# Nanobody substitutions against an antibiotic biosynthesis monooxygenase

The target is an antibiotic biosynthesis monooxygenase from Burkholderiales.

Target sequence: MPNASASDPAAPVFRVDKFVVPAEALPEVIAQIKRVHTILEKVPGCLRRRVLSQTGGAGEFNVINYIEWASADAIAAAVQLVQQQFEHEGFDPAAFMKQLGVRADMGFYSEV

Starting nanobody, numbered sequentially along the chain: EVQLVESGGGLVQAGGSLRLSCVASGIILRLHVTAWYRQPPGNERDWVATIFLGAISYADSVKGRFTVSRDNAKNTLYLQMNSLEPEDTATYYCWDYNTGIWGQGTLVTVSS

Structure prediction before any mutation:
């Protein structure tokens, strides 16, 4: 079955963002990810949050943002809270990454 | 290059309907968390609705009157607005959460 079961809006969804972060930008990037995690701690359906630093392997990504969501509904309901906080802080994620030389591979995944 | 282009705005009488479109290029809308926002004249930008996969969340002020849909073949997001009220007057924007990109907006004016 190549399609429909992976899009079940009631199934858990895993957000995995992978970053290539220059060494000098690491503290600032990690701090910003943790700030978003603080917002998400209060959000229904946000089950688990992790910031991961590479400790080995030949992969190019040295920082991972990991967020486990109970459902796609939980994500759809939460997005405005994150955007509201970014606007309050005057924070532009695209400009932030560009200024710091960060490359990102952002995605949503389902367990198989 | 990621672009979001809104259209379908215009002048409409209270109680009327409009359908807005947001055509995306440079991203696959089905894989992204996307949203409609609006900015009333002289006011801050307000969240309207978010869609991710089959999940949709609406602001309380538009529930039951506005419907979001997506045409994957056309890579287009829609906002069907029914029972329009003068307070719905605003510039309407689509927004892609994954990239942080905003469209240029389309003006909706609801006259009493």
């Amino acid at each position: 079955m190549p399609n429909a079961s992976a899009s079940d809006p009631a199934a858990p969804v895993f957000r995995v963002d992978k970053f290539v972060v220059p060494a000098e930008a690491l503290p600032e990037v990690i701090a910003q990810i943790k700030r978003v995690h603080t917002i998400l701690e209060k959000v229904p359906g946000c089950l688990r949050r992790r910031v991961l630093s590479q400790t080995g392997g030949a992969g190019e990504f040295n920082v991972i943002n990991y967020i486990e969501w109970a459902s796609a509904d939980a994500i759809a309901a939460a997005v405005q809270l994150v955007q509201q906080q970014f606007e309050h802080e005057g924070f532009d994620p695209a400009a932030f990454m560009k200024q710091l030389g960060v490359r990102a591979d952002m995605g949503f995944y389902s367990e198989v | 290059e990621v672009q979001l282009v809104e259209s379908g705005g215009g002048l409409v009488q209270a109680g009327g309907s409009l359908r807005l479109s947001c055509v995306a290029s440079g991203i696959i809308l089905r894989l992204h968390v996307t949203a409609w926002y609006r900015q009333p004249p002289g006011n801050e930008r307000d969240w309207v609705a978010t869609i991710f996969l089959g999940a949709i969340s609406y602001a309380d002020s538009v529930k039951g009157r506005f419907t979001v849909s997506r045409d994957n073949a056309k890579n287009t997001l829609y906002l069907q607005m029914n029972s329009l009220e003068p307070e719905d007057t605003a510039t309407y924007y689509c927004w892609d959460y994954n990239t942080g990109i905003w469209g240029q907006g389309t003006l909706v004016t609801v006259s009493s």

All structures and effects on binding described here are computed, and none has been tested by experiment.

1. What does Leu53→Arg do in the binder's CDR2? The mutant outperforms the starting design in silico and becomes the running best. Leucine only grazes target Ala72, whereas arginine lies against target Val13 and hydrogen-bonds to Ser110 and the backbone of Ala6. Its long stem and polar tip probably reach partners that leucine cannot. Elsewhere, binder Val33 gains contact with target Ile75, and binder Tyr97 with target Val82.

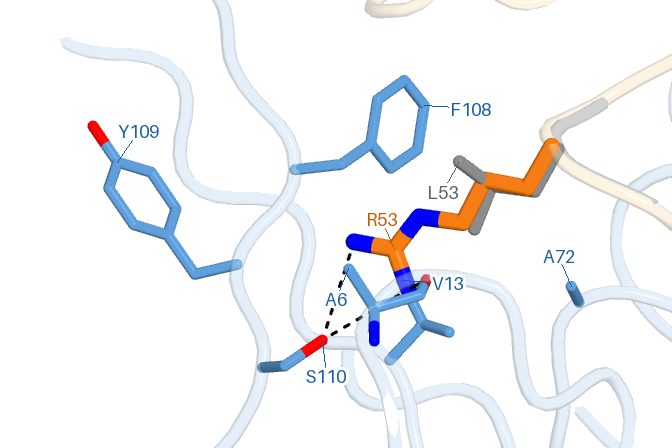
Leu53→Arg, with the old side chain in gray, the new one in orange, and target residues including Ala6, Val13 and Ser110 in blue. Each close-up shows one of several predicted models, with close polar atoms joined by dashes; some don't hold up in repeat predictions, and the text doesn't count them.

2. How does Ile56→Thr/Tyr97→Trp, spanning CDR2 and CDR3, fare? The calculation favors it, and both substitutions join the running best. Either residue at 56 only brushes target Asp73 and Ala76. Tyrosine at 97 hydrogen-bonds to target Arg15 and touches Val79 and Val82, while tryptophan rests on target Ile75 and Val79. Binder Val33 loses its own contact with target Val79. The larger ring may suit this hydrophobic helix face, but neither substitution is tested alone.

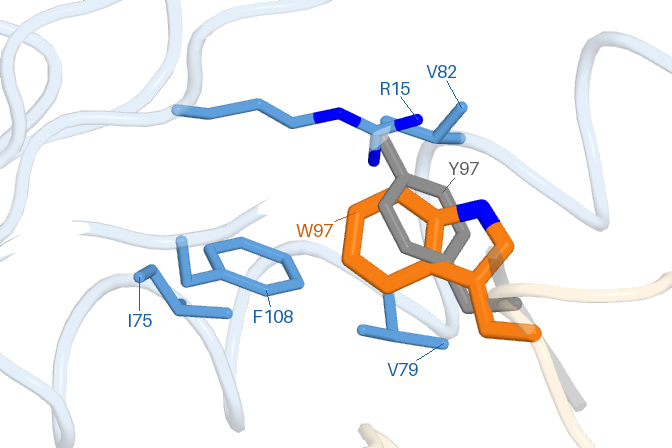
Tyr97→Trp beside target Arg15, Ile75, Val79 and Val82.

3. What follows from Phe52→Lys in CDR2? This mutant is strongly disfavored by the calculation, so Phe52 stays. Its ring sits among target Val13, Ala72, Ile75 and Phe108, a nonpolar patch where helix meets strands. The mutant cannot be placed reliably on the target, so its contacts are unknown, but a flexible, charged side chain is plausibly a poor match for that patch.

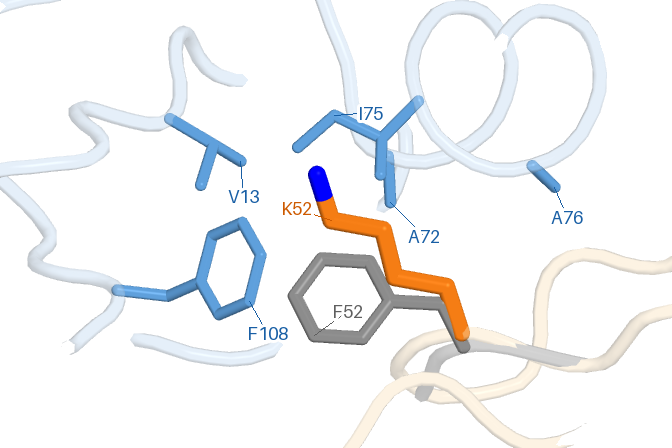
Phe52→Lys laid onto the earlier design's pose, near target Val13, Ala72, Ile75 and Phe108.

4. Does Asn98→His in CDR3 make a difference? The mutant is about level with the running best in silico, and Asn98 is kept. Both side chains lean on target Phe108, so exchanging an amide for an imidazole ring appears to add little.

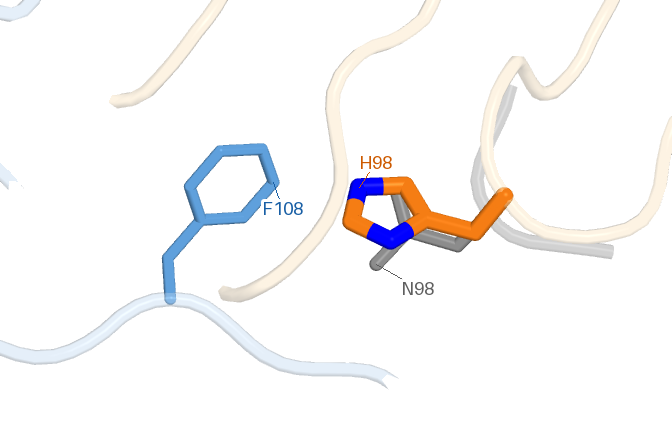
Asn98→His next to target Phe108.

5. What happens with Phe52→Val in CDR2? It underperforms the running best by a wide margin in silico and is dropped. Valine keeps target Ala72 and Ile75 and adds Ala76, all on the helix, but no longer reaches the strand residues Val13 and Phe108. This suggests that being hydrophobic is not enough for a side chain that is too short to span the patch.

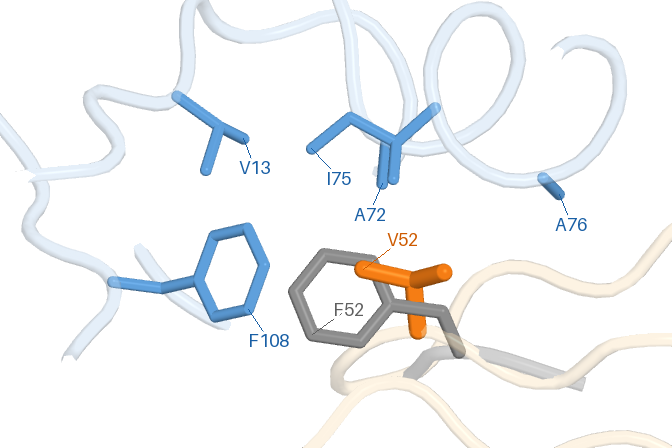
Phe52→Val among target Val13, Ala72, Ile75, Ala76 and Phe108.

6. How does Ala55→His in CDR2 compare with the running best? The calculation disfavors it, and alanine remains. Histidine preserves alanine's contacts with target Ala72 and Asp73, reaches Pro9 and hydrogen-bonds to Asp73, while binder Trp97 picks up target Trp69. These gains do not explain the result, although crowding or the cost of removing water from a polar group might.

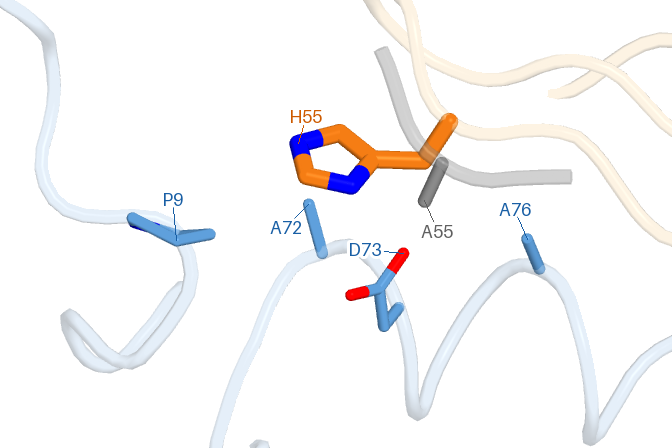
Ala55→His with target Pro9, Ala72 and Asp73.

7. What comes of Phe52→Asp/Ser57→Tyr, both in CDR2? The pair is heavily disfavored by the calculation and is not kept. In the running best, Phe52 covers the nonpolar patch and Ser57 touches target Ala76; the mutant has no dependable modeled placement. A carboxylate facing that patch is a likely liability, though its effect cannot be separated from the tyrosine's.

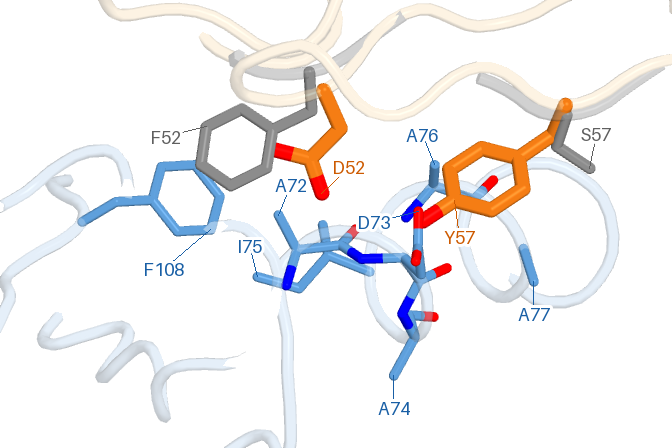
Phe52→Asp/Ser57→Tyr superimposed on the earlier design's pose, near target Ala72, Ile75, Ala76, Ala77 and Phe108.

8. Where does Arg53→Ser/Trp97→Tyr, in CDR2 and CDR3, leave the design? It underperforms in silico, so Arg53 and Trp97 stay. Serine merely skims target Ala72, giving up arginine's contact with Val13 and its hydrogen bonds to Ala6 and Ser110. Tyrosine recovers the hydrogen bond to target Arg15 and keeps Val79, but loses Ile75. The losses at either position could contribute.

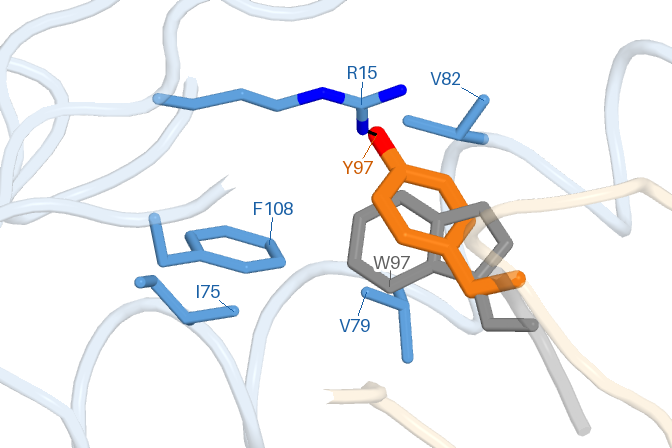
The Trp97→Tyr substitution beside target Arg15, Ile75 and Val79.

9. What is the effect of Phe52→Trp in CDR2? The calculation strongly disfavors the mutant, and phenylalanine is retained. Tryptophan meets the same target residues: Val13, Ala72, Ile75 and Phe108. Binder Trp97 also gains target Trp69, and binder Asn98 makes a backbone hydrogen bond to target Arg15. The contacts leave the large decline unexplained; perhaps the bulkier ring fits the patch only with strain.

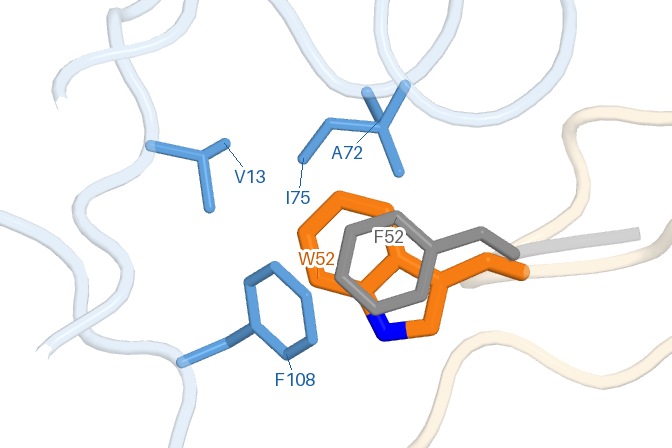
Phe52→Trp among target Val13, Ala72, Ile75 and Phe108.

10. How does the design respond to Leu31→Thr in CDR1? It underperforms the running best in silico, and Leu31 stays. Both residues make only glancing contact with target Phe108, and binder Trp97 gains target Trp69, so the interface offers no clear cause. Leucine may help support the binder's own loop.

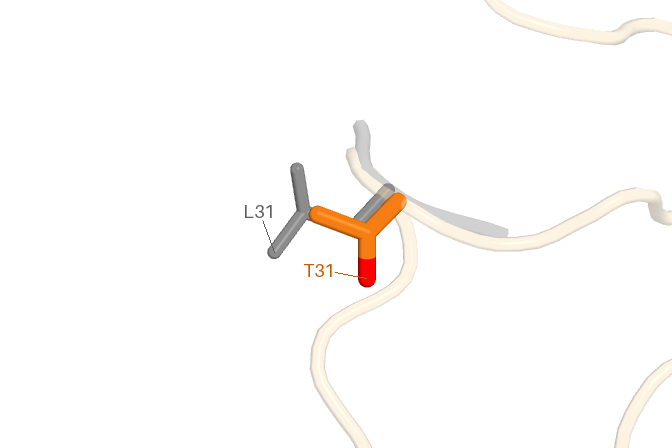
Leu31→Thr, with no target residue close enough to be drawn.

11. What does Ser57→Tyr/Trp97→Tyr bring to CDR2 and CDR3? The mutant is disfavored by the calculation and set aside. Tyr57 adds target Ala77 to serine's contact with Ala76. Tyr97 loses target Ile75 but keeps Val79, touches Phe108 and hydrogen-bonds to Arg15, while binder Val33 regains target Val79. Both mutants that restore Tyr97 underperform, which hints at a preference for tryptophan, but each carries a second substitution.

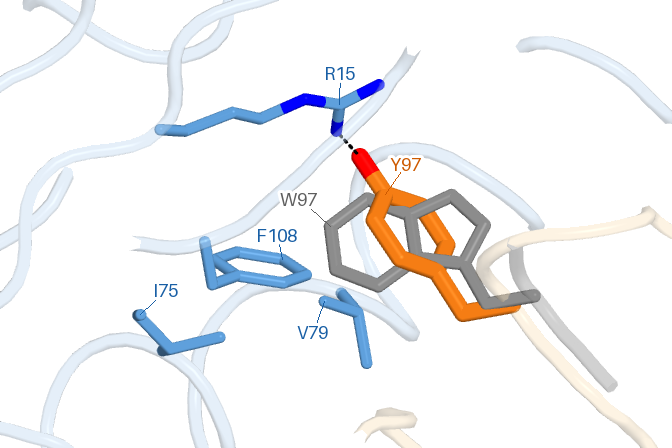
The Trp97→Tyr substitution with target Arg15, Ile75, Val79 and Phe108.

12. What happens with Asn98→Asp in CDR3? This mutant outperforms the running best in silico and takes its place. Asparagine rests against target Phe108, whereas aspartate forms a salt bridge with target Arg15. The two side chains are nearly the same size, so pairing a negative charge with the arginine is the likely source of the gain.

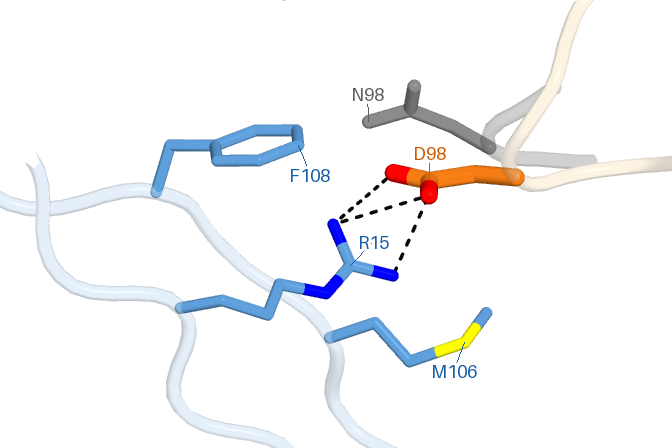
Asn98→Asp near target Arg15, Met106 and Phe108.

13. How does Arg53→Leu/Ser57→Lys in CDR2 fare? The calculation disfavors it, and neither substitution is carried forward. Leucine gives up target Val13 and the hydrogen bond to Ser110, only brushing Ala6, Ser7 and Ala72. Lysine keeps target Ala76 and adds Ala77. Since arginine outperforms leucine on its own in the first mutant, its removal probably matters here, though lysine may contribute too.

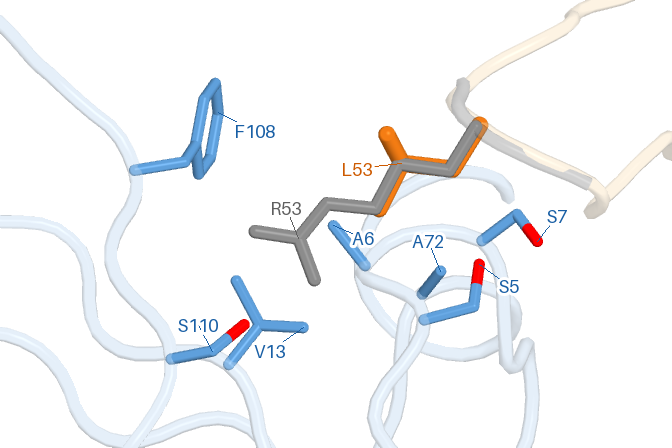
The Arg53→Leu substitution with target Ala6, Ser7, Val13, Ala72 and Ser110.

14. What follows from Ala55→Asn in CDR2? The mutant underperforms in silico, leaving Ala55 in place. Asparagine retains target Ala72 and Asp73 and adds a hydrogen bond to the latter. Binder Val33 gains target Ile75, and binder Tyr37 touches and hydrogen-bonds to target Gln83. As with histidine, the added bond brings no net benefit, which suggests that a small nonpolar side chain suits this spot.

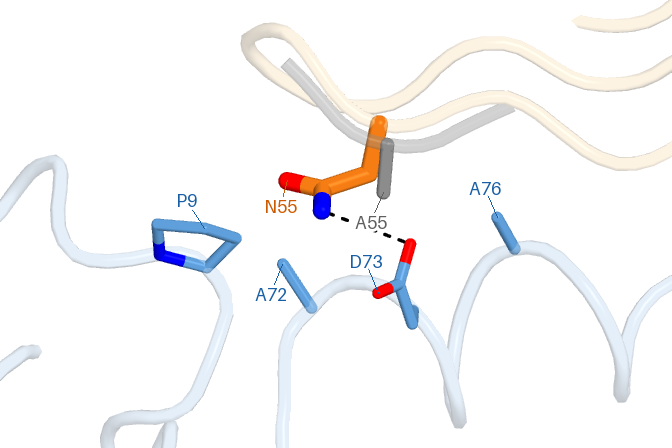
Ala55→Asn beside target Pro9, Ala72, Asp73 and Ala76.

15. What does Phe52→Ile/Ser57→Gly do in CDR2? It underperforms severely in silico and is discarded. Modeling finds no trustworthy arrangement of the complex, so the new contacts cannot be read. Isoleucine may fail to span the patch that phenylalanine covers, and glycine removes the side chain next to target Ala76 and may loosen the loop. Their separate effects are unknown.

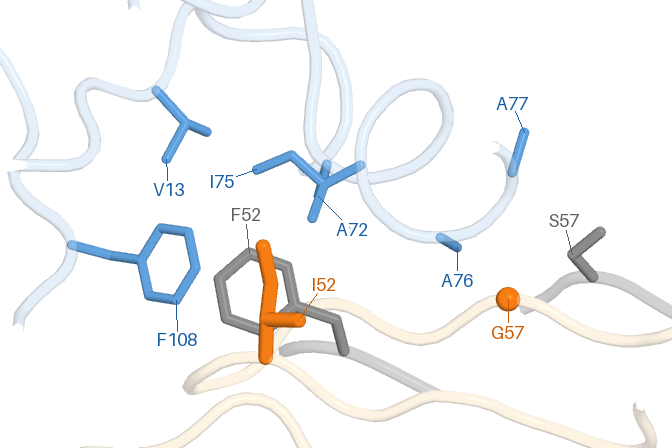
Phe52→Ile/Ser57→Gly laid onto the earlier design's pose, near target Val13, Ile75, Ala76 and Phe108.

16. How does Leu31→Tyr/Thr50→Arg, in CDR1 and CDR2, compare? The calculation disfavors it sharply, and the running best stands. Before the change, Leu31 hardly reaches target Phe108, while Thr50 sits against target Ala76 and Val79. The mutant's position on the target is uncertain. A long, charged arginine may fit badly against that nonpolar stretch of helix, but the tyrosine could also be responsible.

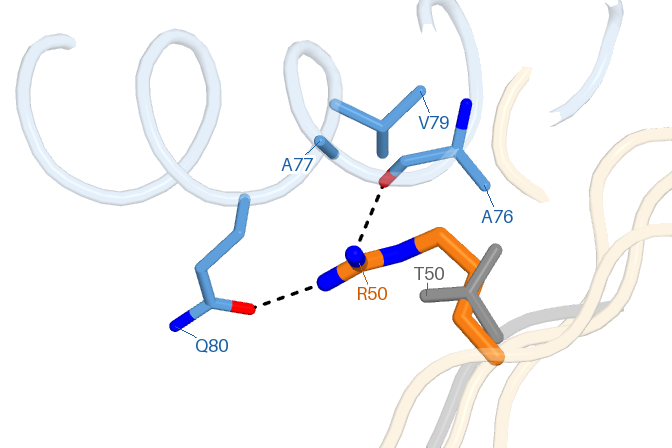
The Thr50→Arg substitution with target Ala76, Ala77, Val79 and Gln80.

17. What comes of Asp98→Pro in CDR3? In silico it greatly underperforms the running best, so Asp98 remains. Proline trades the salt bridge to target Arg15 for contact with Met106 and Phe108. Binder Val33, Tyr37 and Trp97 gain target Ile75, Gln83 and Arg15, respectively. The lost charge pairing probably accounts for part of the decline, and proline's rigid backbone may also distort the loop.

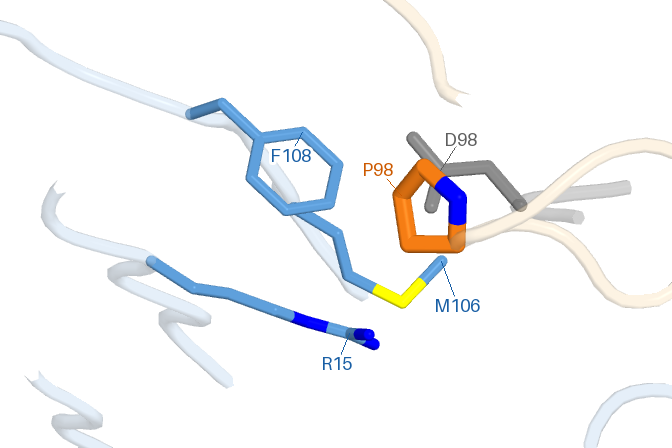
Asp98→Pro near target Arg15, Met106 and Phe108.

18. What is the effect of Gly54→Trp in CDR2? The calculation rates it about equal to the running best, and glycine is kept. Glycine has no persistent target contact, while tryptophan lies against target Ala6 and Ser7. These residues are near the chain's N-terminus, which may be too mobile to reward extra packing.

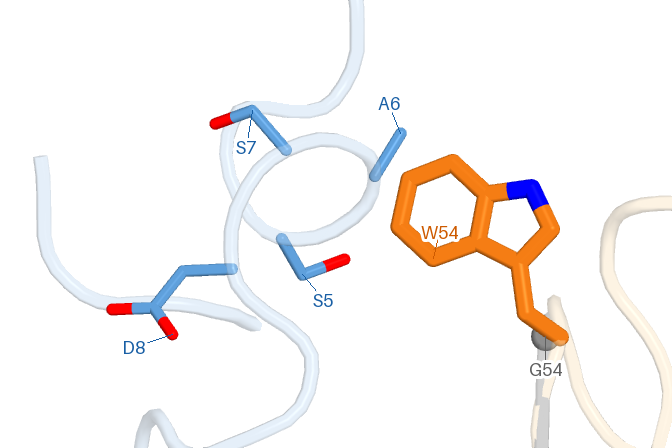
Gly54→Trp beside target Ser5, Ala6, Ser7 and Asp8.

The best design overall carries Leu53→Arg/Ile56→Thr/Tyr97→Trp/Asn98→Asp. It far outperforms the starting nanobody in silico, and its interface is predicted with confidence.

Final sequence: EVQLVESGGGLVQAGGSLRLSCVASGIILRLHVTAWYRQPPGNERDWVATIFRGATSYADSVKGRFTVSRDNAKNTLYLQMNSLEPEDTATYYCWDWDTGIWGQGTLVTVSS

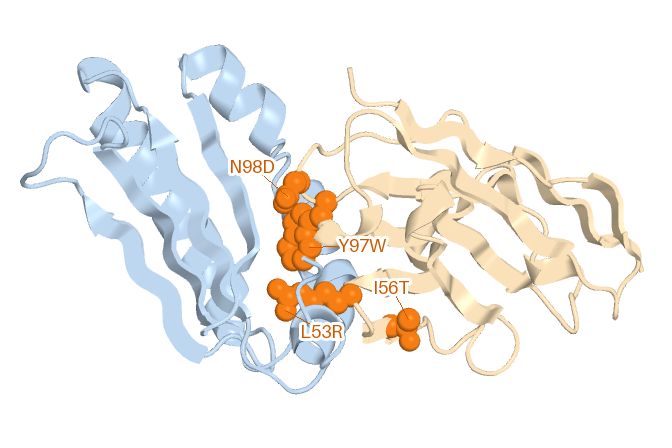
The whole final complex, with the target in pale blue, the binder in pale orange and the side chains that differ from the start as orange spheres.

Against this target, the predictions favor a closely fitted hydrophobic center with specific polar partners around it. Binder Phe52 bridges the target's helix (Ala72, Ile75) and strands (Val13, Phe108), and every mutant that replaces it is strongly disfavored, even with tryptophan. Binder Trp97 covers target Ile75 and Val79, although its benefit is never separated from other substitutions. Binder Trp47, Thr50 and Trp95 also line the helix, and Val33 meets target Phe108, but none of these is tested alone.

Around that center, the calculation favors arginine at binder position 53, reaching target Val13 and Ser110, and aspartate at 98, pairing with target Arg15. It prefers alanine at 55 and leucine at 31, and no mutant that replaces Ser57 is favored, though all of those carry a second change. The predictions argue against charge or a different shape at 52, larger polar residues at 55 and proline at 98. Extra contacts or hydrogen bonds alone are an unreliable guide to better predicted binding.